The target was super-infection exclusion protein B from Gammaproteobacteria, or possibly one domain of it. Its site combined strands, neighboring loops and part of a helix, and the binder was an antibody Fv.

Target sequence: IKMQNDKVRSVIQNLTEEQSMVLCAALNEGRKYVVTSKQFPYISELIELGVLNKTFSRWNGKHILFPIEDIYWTELVASYDPYNIEIKPRPRSK

Starting Fv: VH: QVQLVQSGAEVKKPGASVKVSCKASGYTFTDATMNWVRQAPGQGLEWIGVIIIALELIWLDQKFKDRVTITVDKSTSTAYMELSSLRSEDTAVYYCARSYFDDPAFDYWGQGTLVTVSS VL: EIVLTQSPATLSLSPGERATLSCRASESLLNDGENFLNWFQQKPGQPPKLLIHAASTLASGVPSRFSGSGSGTDFTLTISSLEPEDFAVYFCQQTFVVPWTFGGGTKVEIK

Structure prediction before any mutation:
């Protein structure tokens, strides 16, 4: 649990601006999935990091829905600043 | 000029595998998807699956999920579909067809590859 | 899985006549004002050729005698005046929900 939580916070802390924008779109709408239309490189990166779930993705029309993994969603919600539309990583061990 | 050129006809025995290639030219391969569709003699069209090439993300019709492998070689702009454990009912023309994930019109098709499975 | 039912199975007509082909979906194909329904023409020994996408948008190079209409679950392909080269099989296809599916086809044949 502790080692997994430290990994999750490390991944979130090191998100690129583009990766964060993708996740902020989902957070801003309160939806536990990312909807892709044009952001393939960042979607691929988030899948590799384990933030997005490739196996349970769903393709509807021109949209693919990638579920956000529960362990990441919990920390992302806690870290999200809806006023500034940004993810502010939380300090470790607080 | 968009072009999809498929590998040649194959004759196979039941239980064998076949791998059909589809070489793309005239567009940016990784921007698109590649679909695989088959048509048995005198029958309609049956969608097999699709790959979103940039993500290498694959969807298959459930009836094929244990027997079909879809892959790409980005360096040669070539898509592949391999069907294993062939049966006589797998005799069909196999097509590749391009689309885009956000514009799912199948606008260009390969010429087709006849796969004959004879006992 | 979305089932597409085409009717009639065979349409026997003469050149110059109007052809009306029906495609009915088991679920709505409409999303955000767009219908995810394509129409294809296929002649023997050839791959399918895209005629219409998004229910009503004519594909590049397709003659204007072809038109698509309908929304939701009921769709129609119309050929206003049949030419000799239009005698072929026509398929509808949905690309809304994977697995994508085709209708069974309508054969348009010379009377």

Every verdict on binding here came from a prediction, and the structures were likewise computed rather than measured. Numbering is sequential along each chain, not by an antibody scheme. Binder residues carry VH or VL, and all others are the target's. A script chose the substitutions and made each candidate from the template, meaning the best design up to that point.

The first candidate, VL F36M, retained about the same predicted affinity as the starting Fv. Methionine lay against target G61 and K62 just as the phenylalanine in CDR-L1 had, suggesting that this contact did not require a ring. Nearby, VL N31 gained a hydrogen bond to the N60 backbone, while VL F96 lost its backbone bond to G61. The starting Fv remained the template.

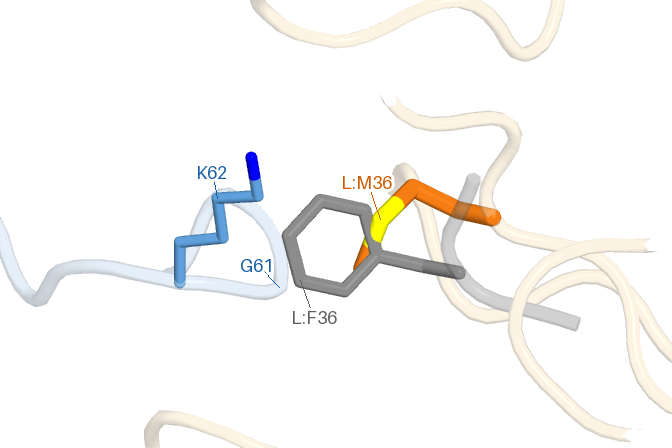
VL F36M beside G61 and K62, with the old side chain gray, the new one orange and target residues blue. Here and below, any dashes link polar atoms that lie close in one sampled model; the text goes by what most predictions agree on, which may be fewer bonds.

Combining VL F36W, VL F96L and VL V98F weakened predicted affinity. In the template, VL F36 had covered G61 and K62, VL F96 had met N60 and G61, and VL V98 had touched target W59. The candidate could not be placed reliably on the target, so there were no new contacts to explain the drop. It was set aside.

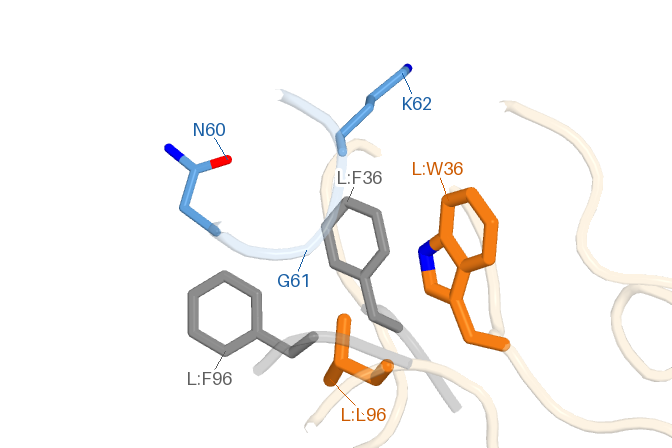
VL F96L and VL F36W with target N60, G61 and K62.

For VH V50I, VL T95A and VL F96Q, the predicted change in binding was an increase. VH I50 still met target W59, and VL A95 only grazed G61, as threonine had. VL Q96 gave up the phenylalanine's packing against N60 and G61 but kept the backbone hydrogen bond to G61.

In CDR-H2, VH L57 reached I47, the VH I58 backbone bonded to K54, and VH W59 traded packing against S57 for a hydrogen bond. Glutamine may have suited the polar surroundings of N60, though its share of the gain was not isolated. All three substitutions were carried forward.

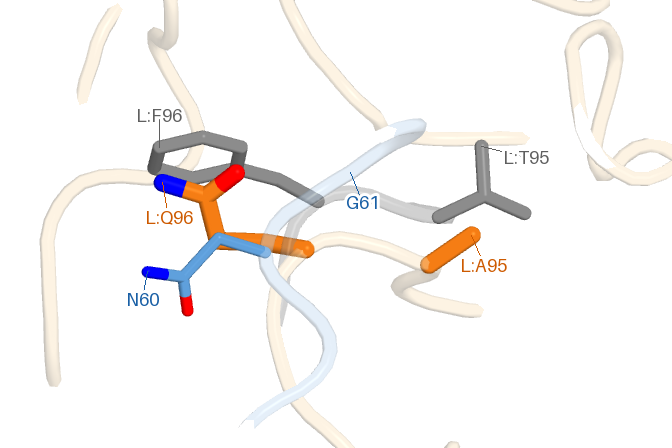
VL F96Q and VL T95A next to target N60 and G61.

With VH I58E, VH W59N and VL F36Y, modelled affinity fell below the template's. VH W59 had bonded to S57 and spanned target W59, I64 and F66, whereas asparagine reached only the target tryptophan. VH E58 lacked the backbone bond to K54, VL Y36 kept K62 but not G61, and the binder shifted on the site. Removing a broad ring from a hydrophobic patch was a plausible cost, and none of the three was kept.

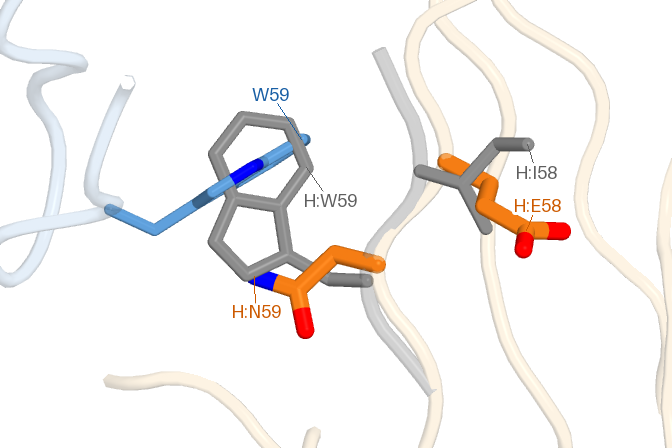
VH W59N and VH I58E near target W59, with the old binder laid onto the new pose.

VH I52A, VL V97D and VL W100F together improved predicted affinity. VH I52 had rested against Q39 and target W59, while alanine only brushed Q39. VL D97 gave up the valine's contact with R58 and hardly reached target W59, which VL F100 continued to touch.

The backbones of VH A32, VH I53 and VH A54 now hydrogen-bonded to Q39, although the recently gained contacts with I47, K54 and S57 disappeared. One reading is that a smaller side chain at VH 52 let these loops close around Q39. This candidate became the template.

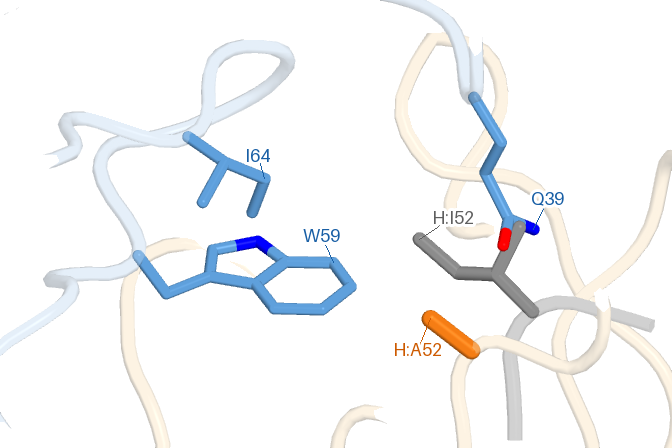
VH I52A with target Q39, W59 and I64.

The computed change in binding for VH A54V plus VH L55V was a large decrease. Both original residues had made backbone hydrogen bonds to Q39, and the leucine had also leaned on I43 and S44 in the helix. No dependable pose emerged. Valine branches close to the backbone and might have distorted this loop, but that remained a guess. The pair was discarded.

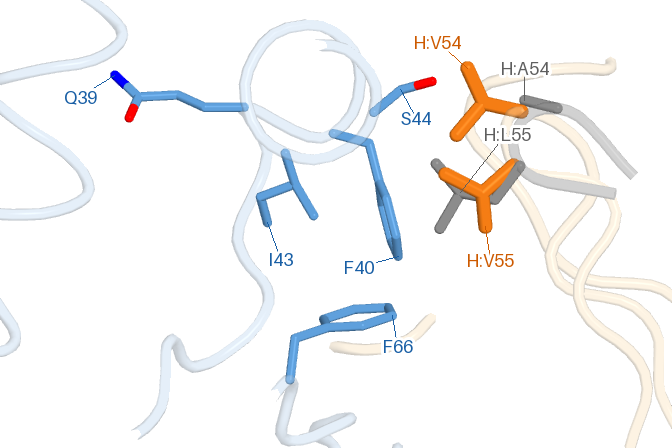
VH L55V and VH A54V among target Q39, F40, I43, S44 and F66.

After VH F101Y, VH D102Y and VL D97E, predicted affinity stood far below the template's. VH F101 had nestled among target S37, K38, Q39, W59 and I64, VH D102 had formed a salt bridge with K38, and VL D97 had made little contact. Tyrosine at VH 102 removed the charge needed for that bridge, but the pose was too uncertain to show what else happened. The template stayed as it was.

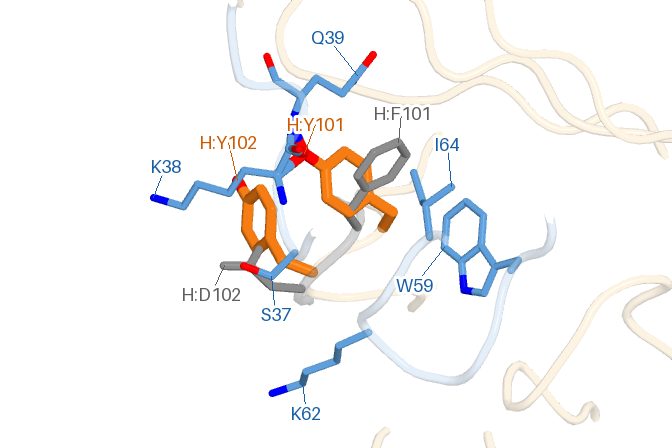
VH F101Y and VH D102Y with target S37, K38, Q39, W59, K62 and I64.

Pairing VH I50V with VH A54S improved modelled affinity. The first restored the starting valine and loosened contact with target W59. The second kept the alanine's packing and backbone hydrogen bond at Q39. A small polar side chain seemed reasonable beside a glutamine, but no new contact accounted for the gain. Both went into the template.

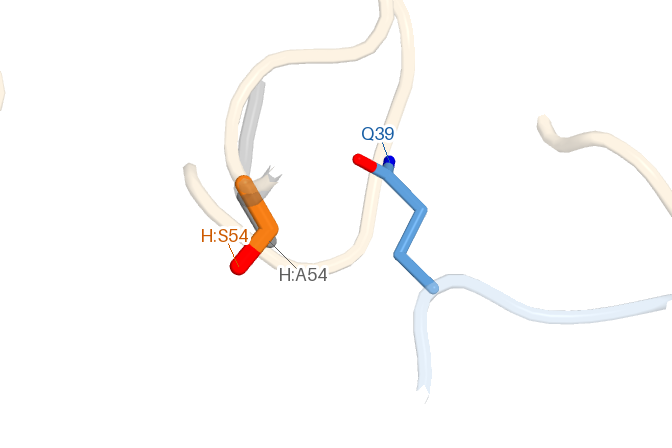
VH A54S beside target Q39.

For VL F100H alone, computed binding increased. Histidine sat against target W59 as phenylalanine had, and VL Q96 gained a hydrogen bond to N60. Here the gain could be assigned to one substitution. The smaller, more polar ring may have preserved the tryptophan contact while letting its CDR-L3 neighbor settle against N60. It was carried forward.

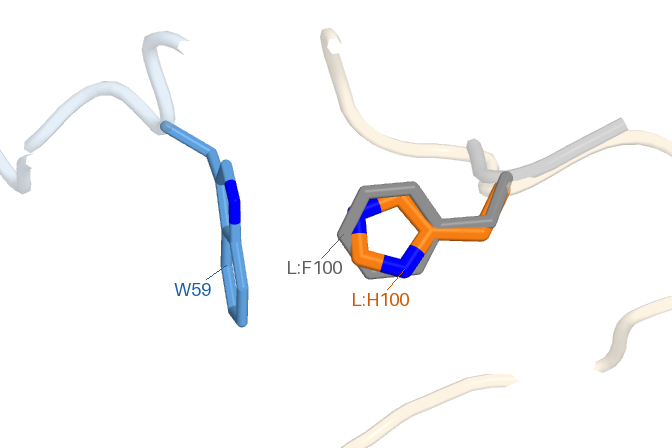
VL F100H against target W59.

With VH A52L, VH L57I and VL D97E, expected affinity was sharply diminished. VH L52 reached F40, VH I57 kept K54 and F66 but lost S57, and VL E97 stayed at the margin. Despite some new contacts elsewhere, the backbones of VH D31, VH A32 and VH I53 all let go of Q39. That fitted the idea that bulk at VH 52 obstructed those hydrogen bonds. The candidate was dropped.

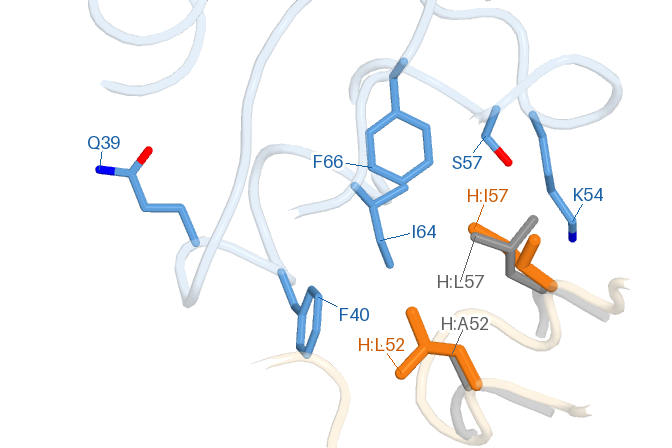
VH L57I and VH A52L with target Q39, F40, K54, S57, I64 and F66.

VH L57E together with VL N31T weakened predicted affinity. Leucine had lain across K54, S57 and F66, whereas glutamate touched I47 and K54 without forming a salt bridge. VL T31 still bonded to N60 but lost the asparagine's bond to its backbone. Backbone bonds from VH L55 and VH E56 to K54, and from VH D102 to S37, also went. Putting an acid near a lysine apparently did not repay those losses, and neither substitution was kept.

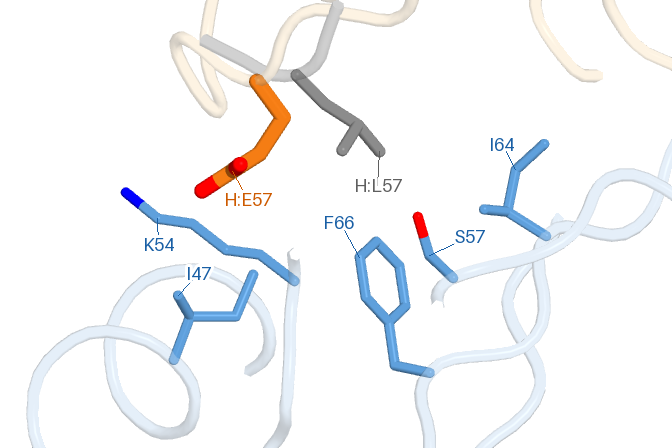
VH L57E among target I47, K54, S57, I64 and F66.

The modelled effect of VL E34T, VL Q96H and VL D97I was a large decrease in binding. VL E34 had formed a salt bridge with K62, while threonine made no lasting contact. VL H96 preserved the hydrogen bonds to N60 and G61, and VL I97 only skimmed the target. The missing charge pair was the likeliest cause, though it was not tested alone. The template was unchanged.

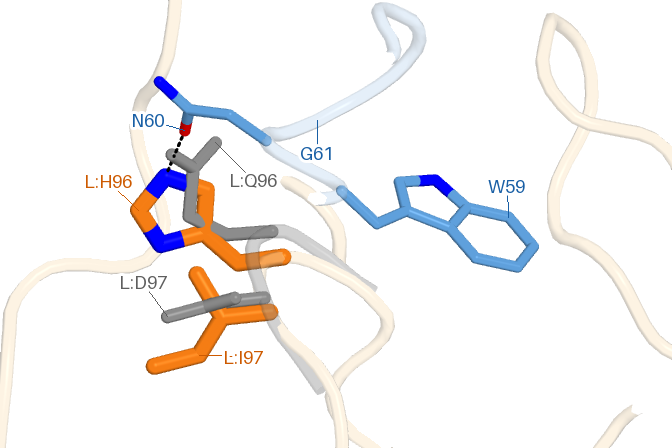
VL Q96H and VL D97I near target W59, N60 and G61.

VH A32Q, VH D102Q and VL H100W left predicted affinity far below the template's. VH Q32 lost the backbone bond to Q39. VH Q102 still touched K38, but without the aspartate's salt bridge or its backbone bond to S37. VL W100 met target W59, yet the bond from VL Q96 to N60 that had arrived with histidine vanished. Any of these polar losses could have mattered, and the set was not adopted.

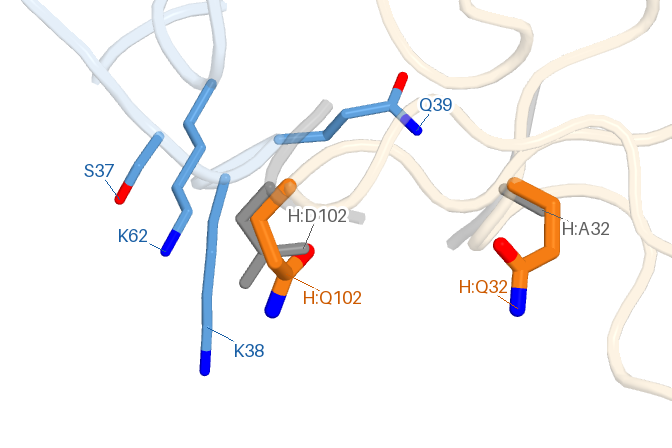
VH D102Q and VH A32Q with target S37, K38, Q39 and K62.

Introducing VH D31E, VH A52P and VH L57I weakened computed affinity. VH E31 kept the backbone bond to Q39, and proline made fuller contact with Q39 than alanine had. Isoleucine again lost S57, and VH L55 and VH E56 lost their backbone bonds to K54. Either proline's rigidity or isoleucine's branching may have altered CDR-H2. The template stood.

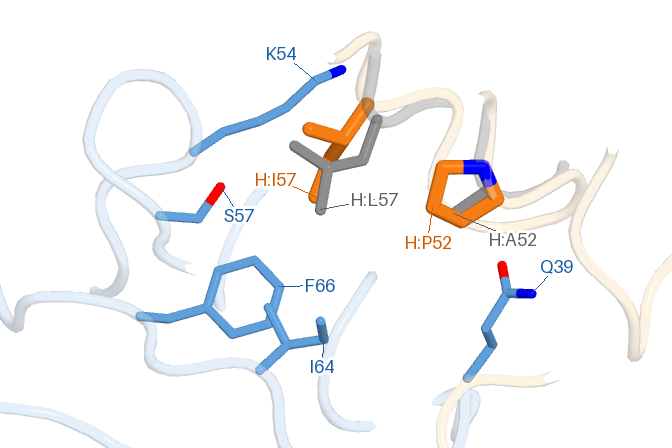
VH L57I and VH A52P with target Q39, K54, S57, I64 and F66.

For VL Q96L with VL V98W, predicted binding decreased steeply. Leucine kept the backbone bond to G61 but could not replace the glutamine's hydrogen bond to N60. Tryptophan extended the valine's contact with target W59 to I64. Across the interface, K54 bonded to the VH I58 backbone instead of VH L55 and VH E56, and VH L55 left S44. The added hydrophobic contact seemingly could not compensate, so the pair was rejected.

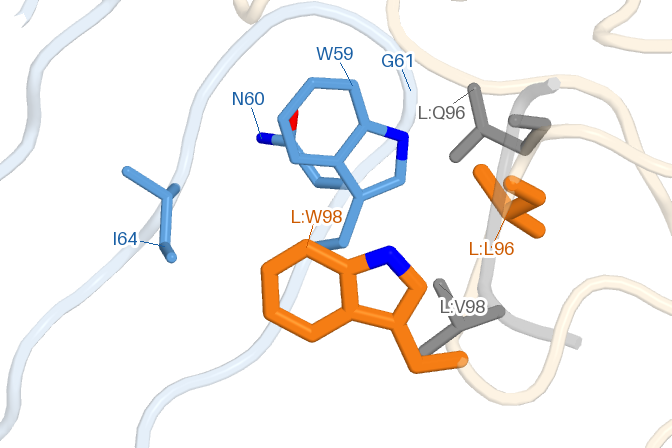
VL Q96L and VL V98W beside target W59, N60, G61 and I64.

With VH E56G and VL V98W, modelled affinity was also greatly diminished. Glycine lost the backbone bond to K54 and made no stable contact. VL W98 touched target W59 as valine had, but VH W59 no longer did, and VH L55 lost its own bond to K54. A more flexible CDR-H2, crowding around the target tryptophan, or both could have been responsible. Neither substitution was retained.

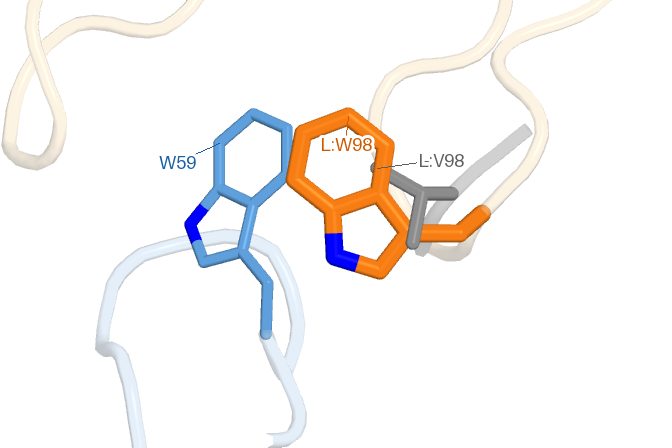
VL V98W next to target W59.

The best design overall was the template that emerged from VL F100H, and its predicted binding was far better than the start's. It differed from the starting Fv by VH I52A, VH A54S, VL T95A, VL F96Q, VL V97D and VL W100H, and its interface was modelled with confidence.

Final Fv: VH: QVQLVQSGAEVKKPGASVKVSCKASGYTFTDATMNWVRQAPGQGLEWIGVIAISLELIWLDQKFKDRVTITVDKSTSTAYMELSSLRSEDTAVYYCARSYFDDPAFDYWGQGTLVTVSS VL: EIVLTQSPATLSLSPGERATLSCRASESLLNDGENFLNWFQQKPGQPPKLLIHAASTLASGVPSRFSGSGSGTDFTLTISSLEPEDFAVYFCQQAQDVPHTFGGGTKVEIK

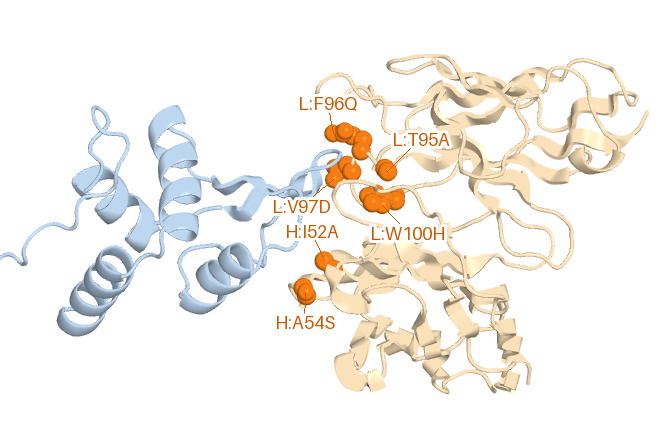
The whole final complex, with the target pale blue, the binder pale orange and side chains that differ from the start as orange spheres.

Taken together, the predictions favored a binder that surrounded Q39 with backbone hydrogen bonds from VH 31, 32 and 53 to 55, and held K54 through the backbone of VH 55 and 56. That arrangement went with small side chains at VH 32, 52 and 54, and leucines at VH 55 and 57 against the helix and F66. Aromatic VH W59 and VH F101 covered target W59 and I64, with compact VL V98 and VL H100 also meeting the tryptophan. Acidic VH D102 and VL E34 paired with K38 and K62, while the amides of VL N31 and VL Q96 bonded to N60. VL 36 accepted either phenylalanine or methionine against G61 and K62.

The predictions disfavored candidates that added bulk at VH 32, VH 52 or VL 98, put valines at VH 54 and 55 or glycine at VH 56, replaced VH L57 or VH W59, or neutralized either salt bridge. Those warnings all came from grouped substitutions, so they were less certain for any one position than the preference for histidine over phenylalanine at VL 100.